# Fitting a helical minibinder to a PTS sugar transporter subunit

An arginine stands out on one of this target's helices, a long, positively charged side chain on a surface that also offers methionines, alanines and several acidic residues. The target is PTS sugar transporter subunit IIA from Oscillospiraceae, and the binder is a 63-residue miniprotein that meets it with two helices.

Target sequence: MNEKVNELPGILILSHGPLCTAMIESAKMIVGETPNVTALPFRAEDDLEQYGLRANAIYSAMPEGSIVLYDLFSGTPFNQMMARCGGRPIDGLCGASLPVLLDALSMRECMSGDALVRALEESAHAGIVNVRTFMQDTLQV

Starting binder: MEKEQQEATKEYLQFDQKVLALIAKKGVAAGLSPEEIAKIARTVSEELDKAFFRWFYEKFLKK

Modelled complex:
């Protein structure tokens, strides 16, 4: 089966403050354009219900197979997204980072939804590197 | 030179992105699970990181 061209699965990034916006800016420095990627930062003055409703509205308008990346499990962006989803399944991963976002941008070309999140859950570990151990293993004689 | 170091790093990171996309595409076509695909990609990325950083260290960082 052919995937639909020009309709990439979207990526919605939710975070406390501007972390999500900064992650997108950083990703663009590496890959250039990041189509269908949207940030919704949660700010201290935001109304909780309105934030959750807006996050869900953005996700619902995205292509089928779109995913959500959250900064923290059980943080406000996650809690309000879940509180307002009306029981709809949401494909998402908590603990977002620049490596996770870059992996998502690459793999979404041929995976979406649950499959994409399962792949990201596994691949995220490659971006977590103990620098001391890496240097010892890589530069030892 | 600082510009040369930045260009080498950017080119490597972009190459790594393309390799991941290719692994994912071929893995999906072969019927592999998302977990199997990611495990292969992780192994390949680890070896590429070692090779790239060894070259980078020799070229720019070693006295």
């Amino acid at each position: 089966m052919n995937e639909k061209v020009n309709e990439l699965p979207g990526i919605l990034i939710l975070s406390h403050g501007p972390l999500c916006t900064a992650m997108i800016e950083s990703a663009k420095m590496i890959v250039g354009e990041t189509p269908n990627v949207t940030a919704l930062p949660f700010r201290a003055e935001d109304d909780l219900e309105q934030y959750g409703l807006r996050a869900n509205a953005i996700y619902s308008a995205m292509p089928e197979g779109s995913i959500v990346l959250y900064d923290l499990f059980s943080g406000t962006p996650f809690n309000q997204m879940m509180a307002r989803c009306g029981g709809r399944p949401i494909d998402g991963l908590c603990g977002a980072s620049l490596p996770v976002l870059l992996d998502a941008l690459s793999m979404r070309e041929c995976m979406s939804g649950d499959a994409l999140v399962r792949a990201l859950e596994e691949s995220a570990h490659a971006g977590i590197v103990n620098v001391r151990t890496f240097m010892q293993d890589t530069l030892q004689v | 030179m600082e510009k040369e170091q930045q260009e080498a790093t950017k080119e490597y990171l972009q190459f790594d992105q393309k390799v991941l996309a290719l692994i994912a595409k071929k893995g999906v076509a072969a019927g592999l699970s998302p977990e199997e695909i990611a495990k292969i990609a992780r192994t390949v990325s680890e070896e590429l990181d070692k090779a790239f950083f060894r070259w980078f260290y020799e070229k720019f960082l070693k006295k």

Every structure and every change in binding described here comes from computation, not from measurement. Each mutant is compared with the parent, meaning the best design up to that point.

## The outskirts of both helices

The first mutant is Y57H. Late in the binder's second helix, Tyr57 rests against the target's Leu139. Predicted binding is about the same, so the edit is set aside. Histidine still reaches Leu139, which suggests that a smaller ring can do this job.

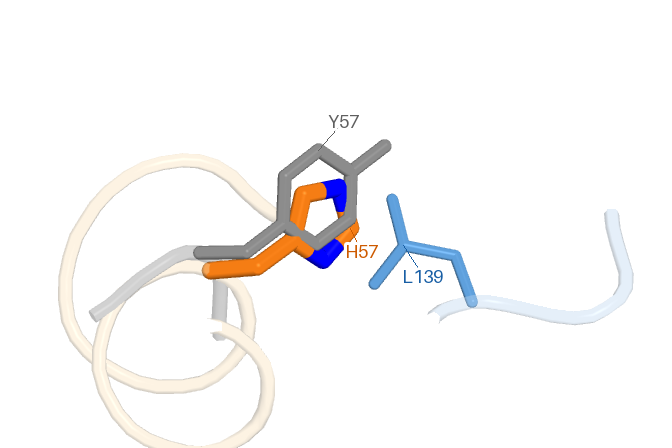
Y57H beside the target's Leu139, with the old side chain in gray, the new one in orange and the target in blue. The close-ups each come from a single predicted structure, whose polar contacts are dashed; the text counts only contacts that most of the models share.

A21G edits the first helix, where the backbone of Ala21 hydrogen-bonds to the target's Ser106. By the score the mutant is level with the parent, and alanine stays. Glycine keeps the bond, which needs no side chain.

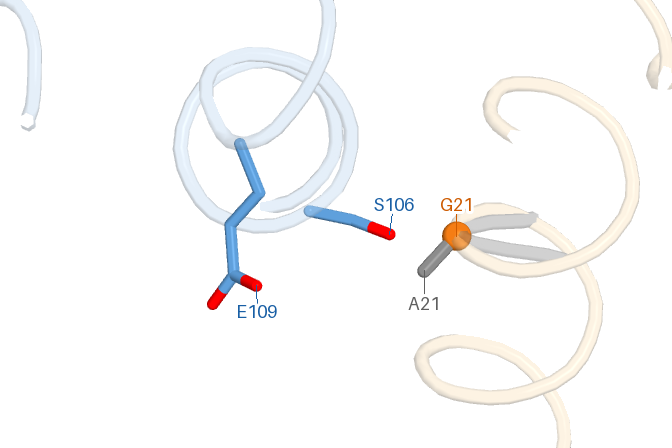
A21G with the target's Ser106 and Glu109.

Next is K39Q, at a second-helix lysine that only grazes the target's Glu122. Affinity is expected to hold steady, and the parent is unchanged. Glutamine settles against Glu122 more fully, to no apparent benefit.

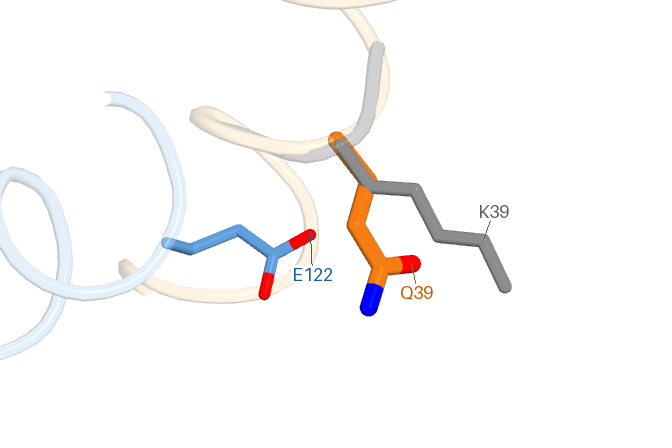
K39Q next to the target's Glu122.

K39F puts an aromatic ring in place of the same lysine and its faint contact. This mutant is predicted to bind about as well as the parent and is not kept. The ring hardly meets Glu122, while the target's Met111 trades the binder's Val28 for Pro34. Position 39 seems tolerant of quite different chemistry.

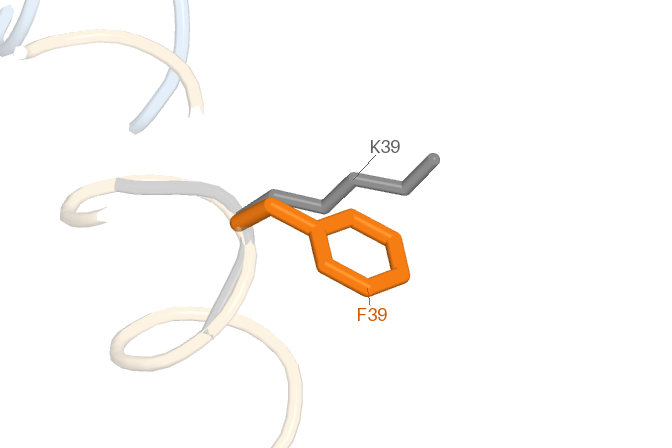
K39F, with no target residue close enough to be drawn.

A21L returns to the alanine whose backbone bonds to Ser106. The edit is predicted to boost binding, and this mutant becomes the parent. Leucine retains the bond and reaches the target's Glu109, while the binder's Lys25 gains a contact with Cys110. Since shrinking the residue made no difference, the likely gain is from covering surface that alanine and glycine leave open.

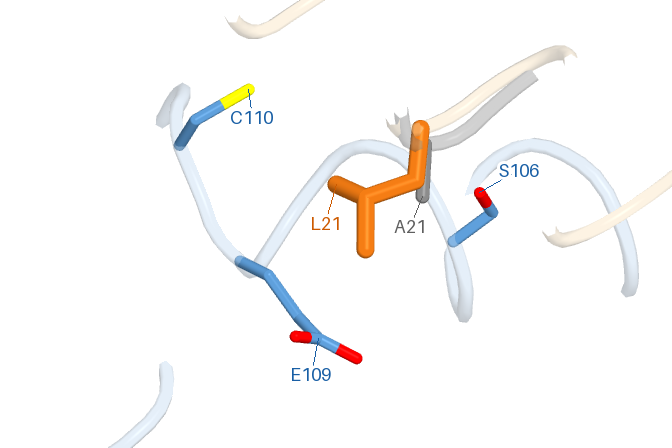
A21L with the target's Ser106, Glu109 and Cys110.

K63Q changes the binder's last residue, a loop lysine with no lasting hold on the target. Predicted binding is essentially unchanged, and the edit is dropped. Glutamine finds no partner either.

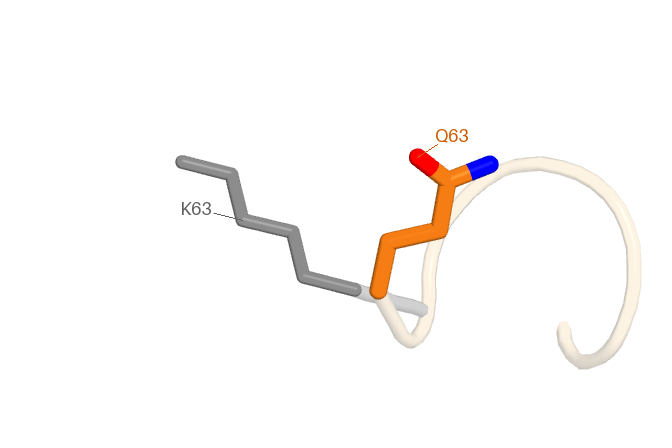
K63Q, with no target residue near enough to show.

## The central face and its flanks

L20F+K50L alters both helices. The binder's Leu20 nestles among the target's Asp103, Ser106 and Met107, while Lys50 brushes Phe134 and Thr138. The pair is predicted to bind worse and is discarded. Phe20 loses Ser106, although Leu50 lies more snugly against its neighbors and the binder's Arg42 gains a hydrogen bond to the backbone of Glu122. A rigid ring may fit poorly at position 20, but neither edit is tested alone.

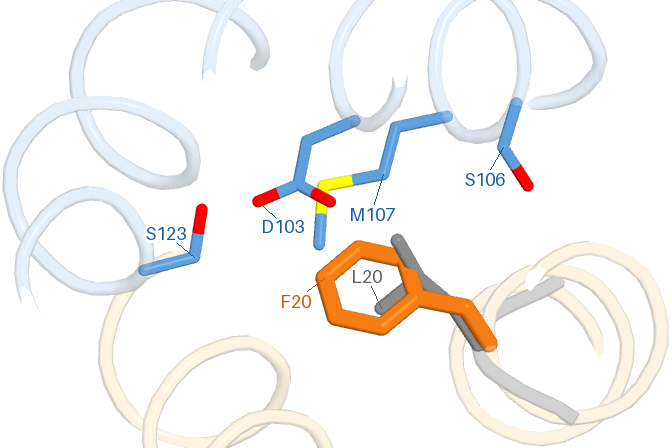
L20F among the target's Asp103, Ser106, Met107 and Ser123.

In Q14E+Y57K, the edited residues are Gln14, which hydrogen-bonds to the backbone of the target's Ile30, and Tyr57, the partner of Leu139. Together the edits are expected to reduce affinity, so the parent stands. Glu14 loses the bond, and Lys57 has no stable contact. Glutamate cannot donate a hydrogen bond as glutamine does, and lysine lacks a flat ring to lay against leucine. Either loss could matter.

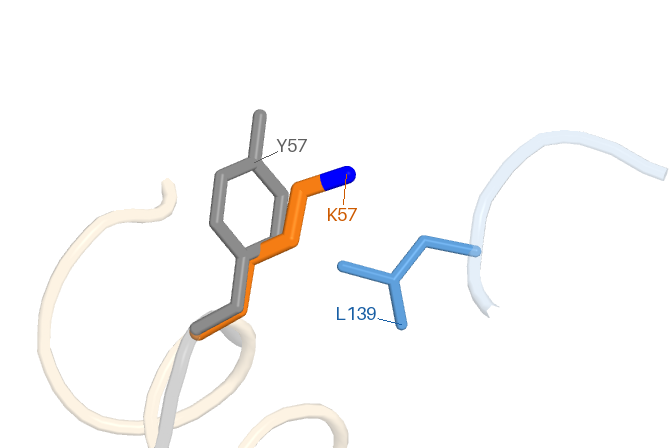
Y57K near the target's Leu139.

Q17L replaces a glutamine that touches the target's Val31 and Leu102 and hydrogen-bonds to the latter's backbone, while its own backbone bonds to Ser106. The mutant is superior by the score and takes over as parent. Leu17 lies against Leu102 and Ser106 and keeps the Ser106 bond. It gives up Val31 and the bond to Leu102, and the binder's Leu20 slips off Ser106. This partly greasy spot probably favors a nonpolar side chain, since burying an amide means stripping away its water.

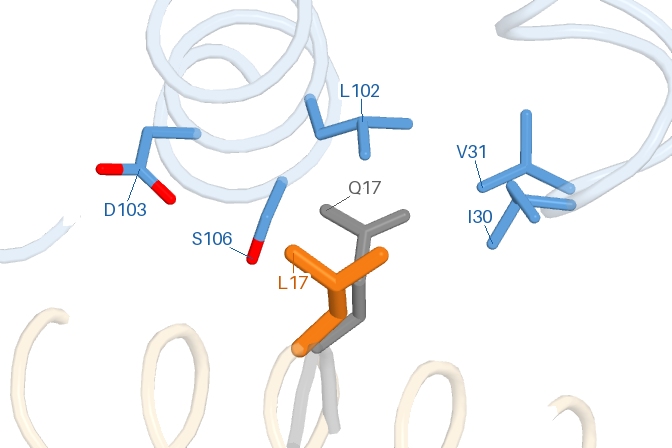
Q17L with the target's Ile30, Val31, Leu102, Asp103 and Ser106.

K10L+R42V exchanges two positive residues for nonpolar ones. Lys10 skims the target's Met29 and Ile30, and Arg42 stretches along Glu122, Ser123 and Ala126, forming a salt bridge with the glutamate. The combination is expected to enhance affinity, and both edits are carried forward. Leu10 sits against Ile30, and Val42 covers Ser123 and Ala126 without the bridge. Side-chain contact with Ser106 passes from Leu17 back to Leu20. Closer nonpolar packing may outweigh the lost charge pair, though the credit cannot be divided between the edits.

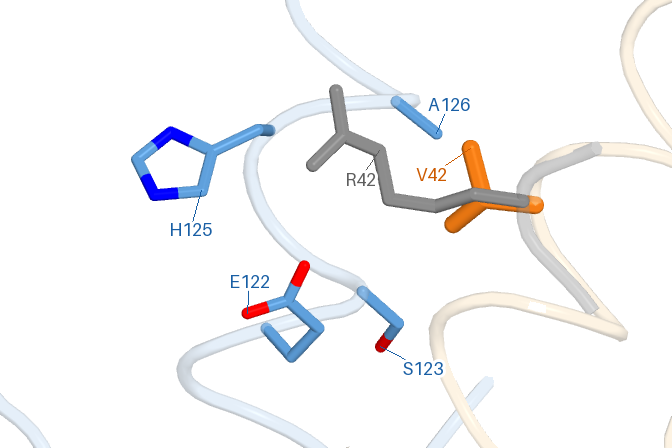
R42V with the target's Glu122, Ser123, His125 and Ala126.

## Along the helix bearing Arg118 and Glu122

K39R revisits Lys39, which in this parent leans on the target's Glu122. The score puts the two designs on a par, so lysine remains. Arginine adds a salt bridge to Glu122, but water competes for exposed charges, which may explain why it earns nothing.

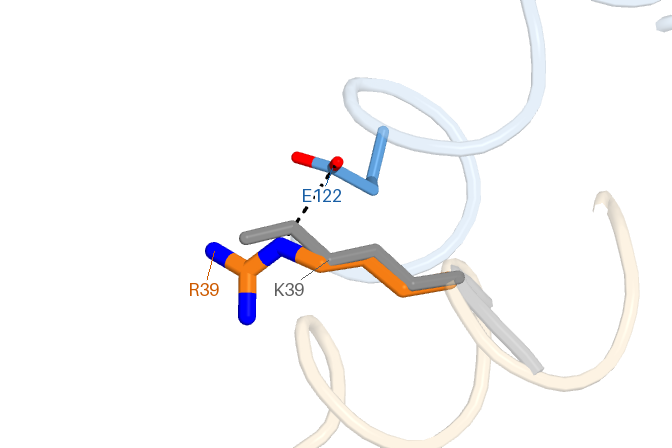
K39R alongside the target's Glu122.

L22E+E46Q changes two binder residues that have no consistent contact with the target. This mutant is predicted to bind better and becomes the new parent. Glu22 still has no partner, and Gln46 only just reaches the target's Ala126. The contacts do not explain the gain.

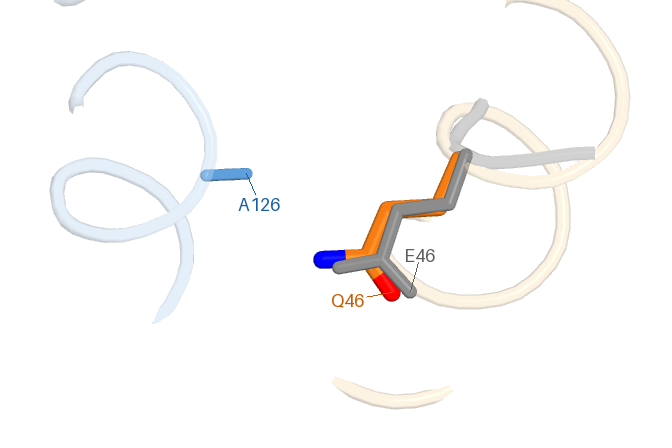
E46Q near the target's Ala126.

L20V+E35D shortens two side chains. Leu20 spans the target's Asp103, Ser106 and Met107, and Glu35 lies along Arg118 in a salt bridge. The mutant is far inferior by the score and is left behind. Val20 retains only Met107, while Asp35 loses the bridge and merely skirts Arg118 and Glu122. Both replacements appear too short, and either could drive the drop.

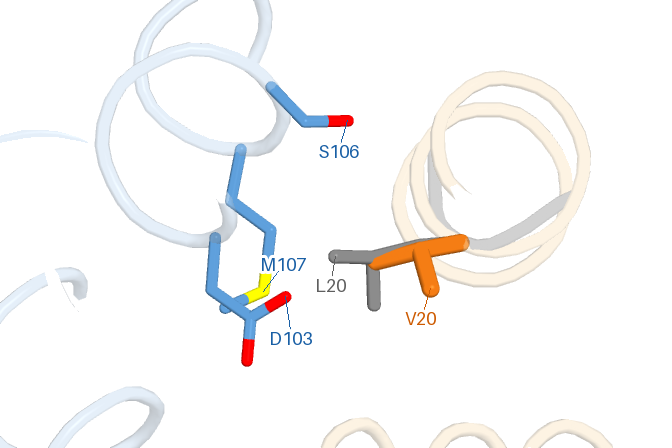
L20V facing the target's Asp103, Ser106 and Met107.

P34T+K39V edits Pro34, which is tucked against the target's Ala115, Arg118 and Ala119, together with Lys39, the neighbor of Glu122. The pair is predicted to diminish binding sharply, and neither edit is kept. Thr34 holds only Ala115, and Val39 loses touch with the target. The binder's Glu35 also stops lying along Arg118 and Ala38 leaves Ala119, though Arg54 gains Leu139. Given the earlier tolerance at position 39, losing proline's compact fit is the likelier cause, but valine is not tested there alone.

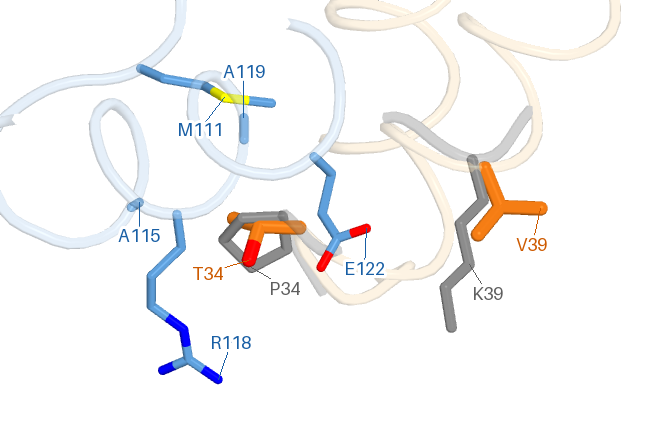
P34T+K39V with the target's Met111, Ala115, Arg118, Ala119 and Glu122.

L13V+E35D trims Leu13, which touches the target's Ile30, and Glu35, the partner of Arg118. Predicted binding is much worse, so the parent stays. Val13 still meets Ile30, and this time Asp35 keeps the salt bridge, but it no longer lies along the arginine. Both mutants containing E35D fall steeply, hinting that glutamate's length matters as well as its charge, although each carries a second edit.

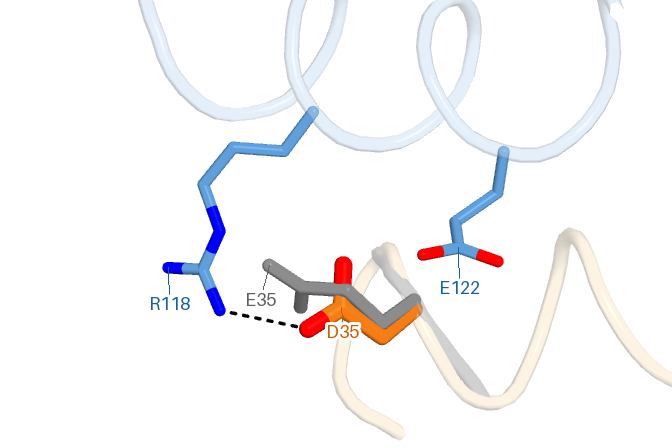
E35D with the target's Arg118 and Glu122.

E35R reverses the charge of the glutamate paired with the target's Arg118. It is expected to reduce affinity and is not adopted. Arg35 abandons Arg118 and forms a salt bridge with Glu122 instead. Like charges probably repel, and the new pairing does not seem to compensate.

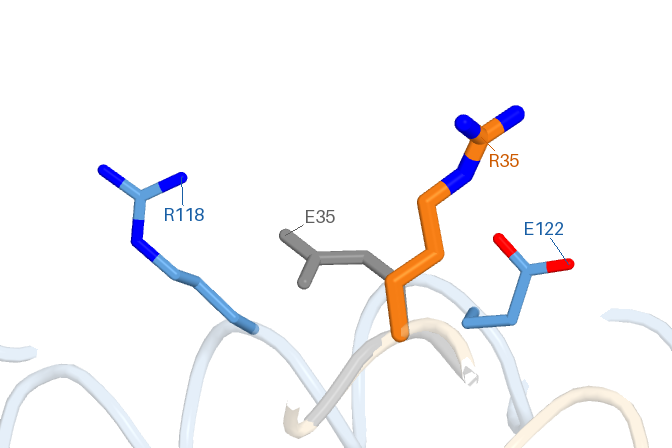
E35R with the target's Arg118 and Glu122.

## The whole interface

The best design is the parent produced by L22E+E46Q, carrying K10L+Q17L+A21L+L22E+R42V+E46Q in all. It is predicted to bind far better than the starting design, and its interface is modelled with confidence.

Final binder: MEKEQQEATLEYLQFDLKVLLEIAKKGVAAGLSPEEIAKIAVTVSQELDKAFFRWFYEKFLKK

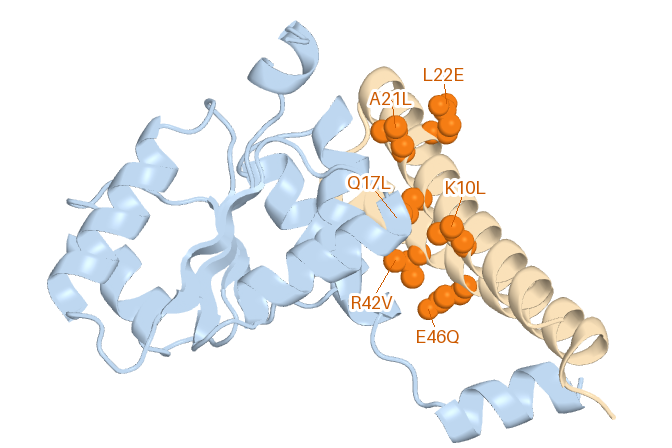
The final complex, with the target in pale blue, the binder in pale orange and the side chains that differ from the start as orange spheres.

On the binder's first helix, the predictions favor leucine at 17 and 21, facing the target's Leu102, Ser106 and Glu109, and each has the support of a single edit. Paired edits also point to Leu20 against Asp103, Ser106 and Met107, and to Leu10, Leu13 and a hydrogen-bond donor at 14 around Ile30.

On the second helix, they favor Pro34 and Glu35 at the target's Arg118, and a small nonpolar residue at 42 over Ser123 and Ala126, although the evidence for 34 and 42 also comes from pairs. Tyrosine or histidine serves at 57 beside Leu139. The binder's Phe53 and Arg54 contact that end of the site too, but are never varied.

The predictions argue against a positive charge at 35 and, less directly, against shortening that glutamate, resizing Leu20 or replacing Pro34. They show little reward for tuning positions 39 and 63, or for chasing salt bridges to the target's Glu122.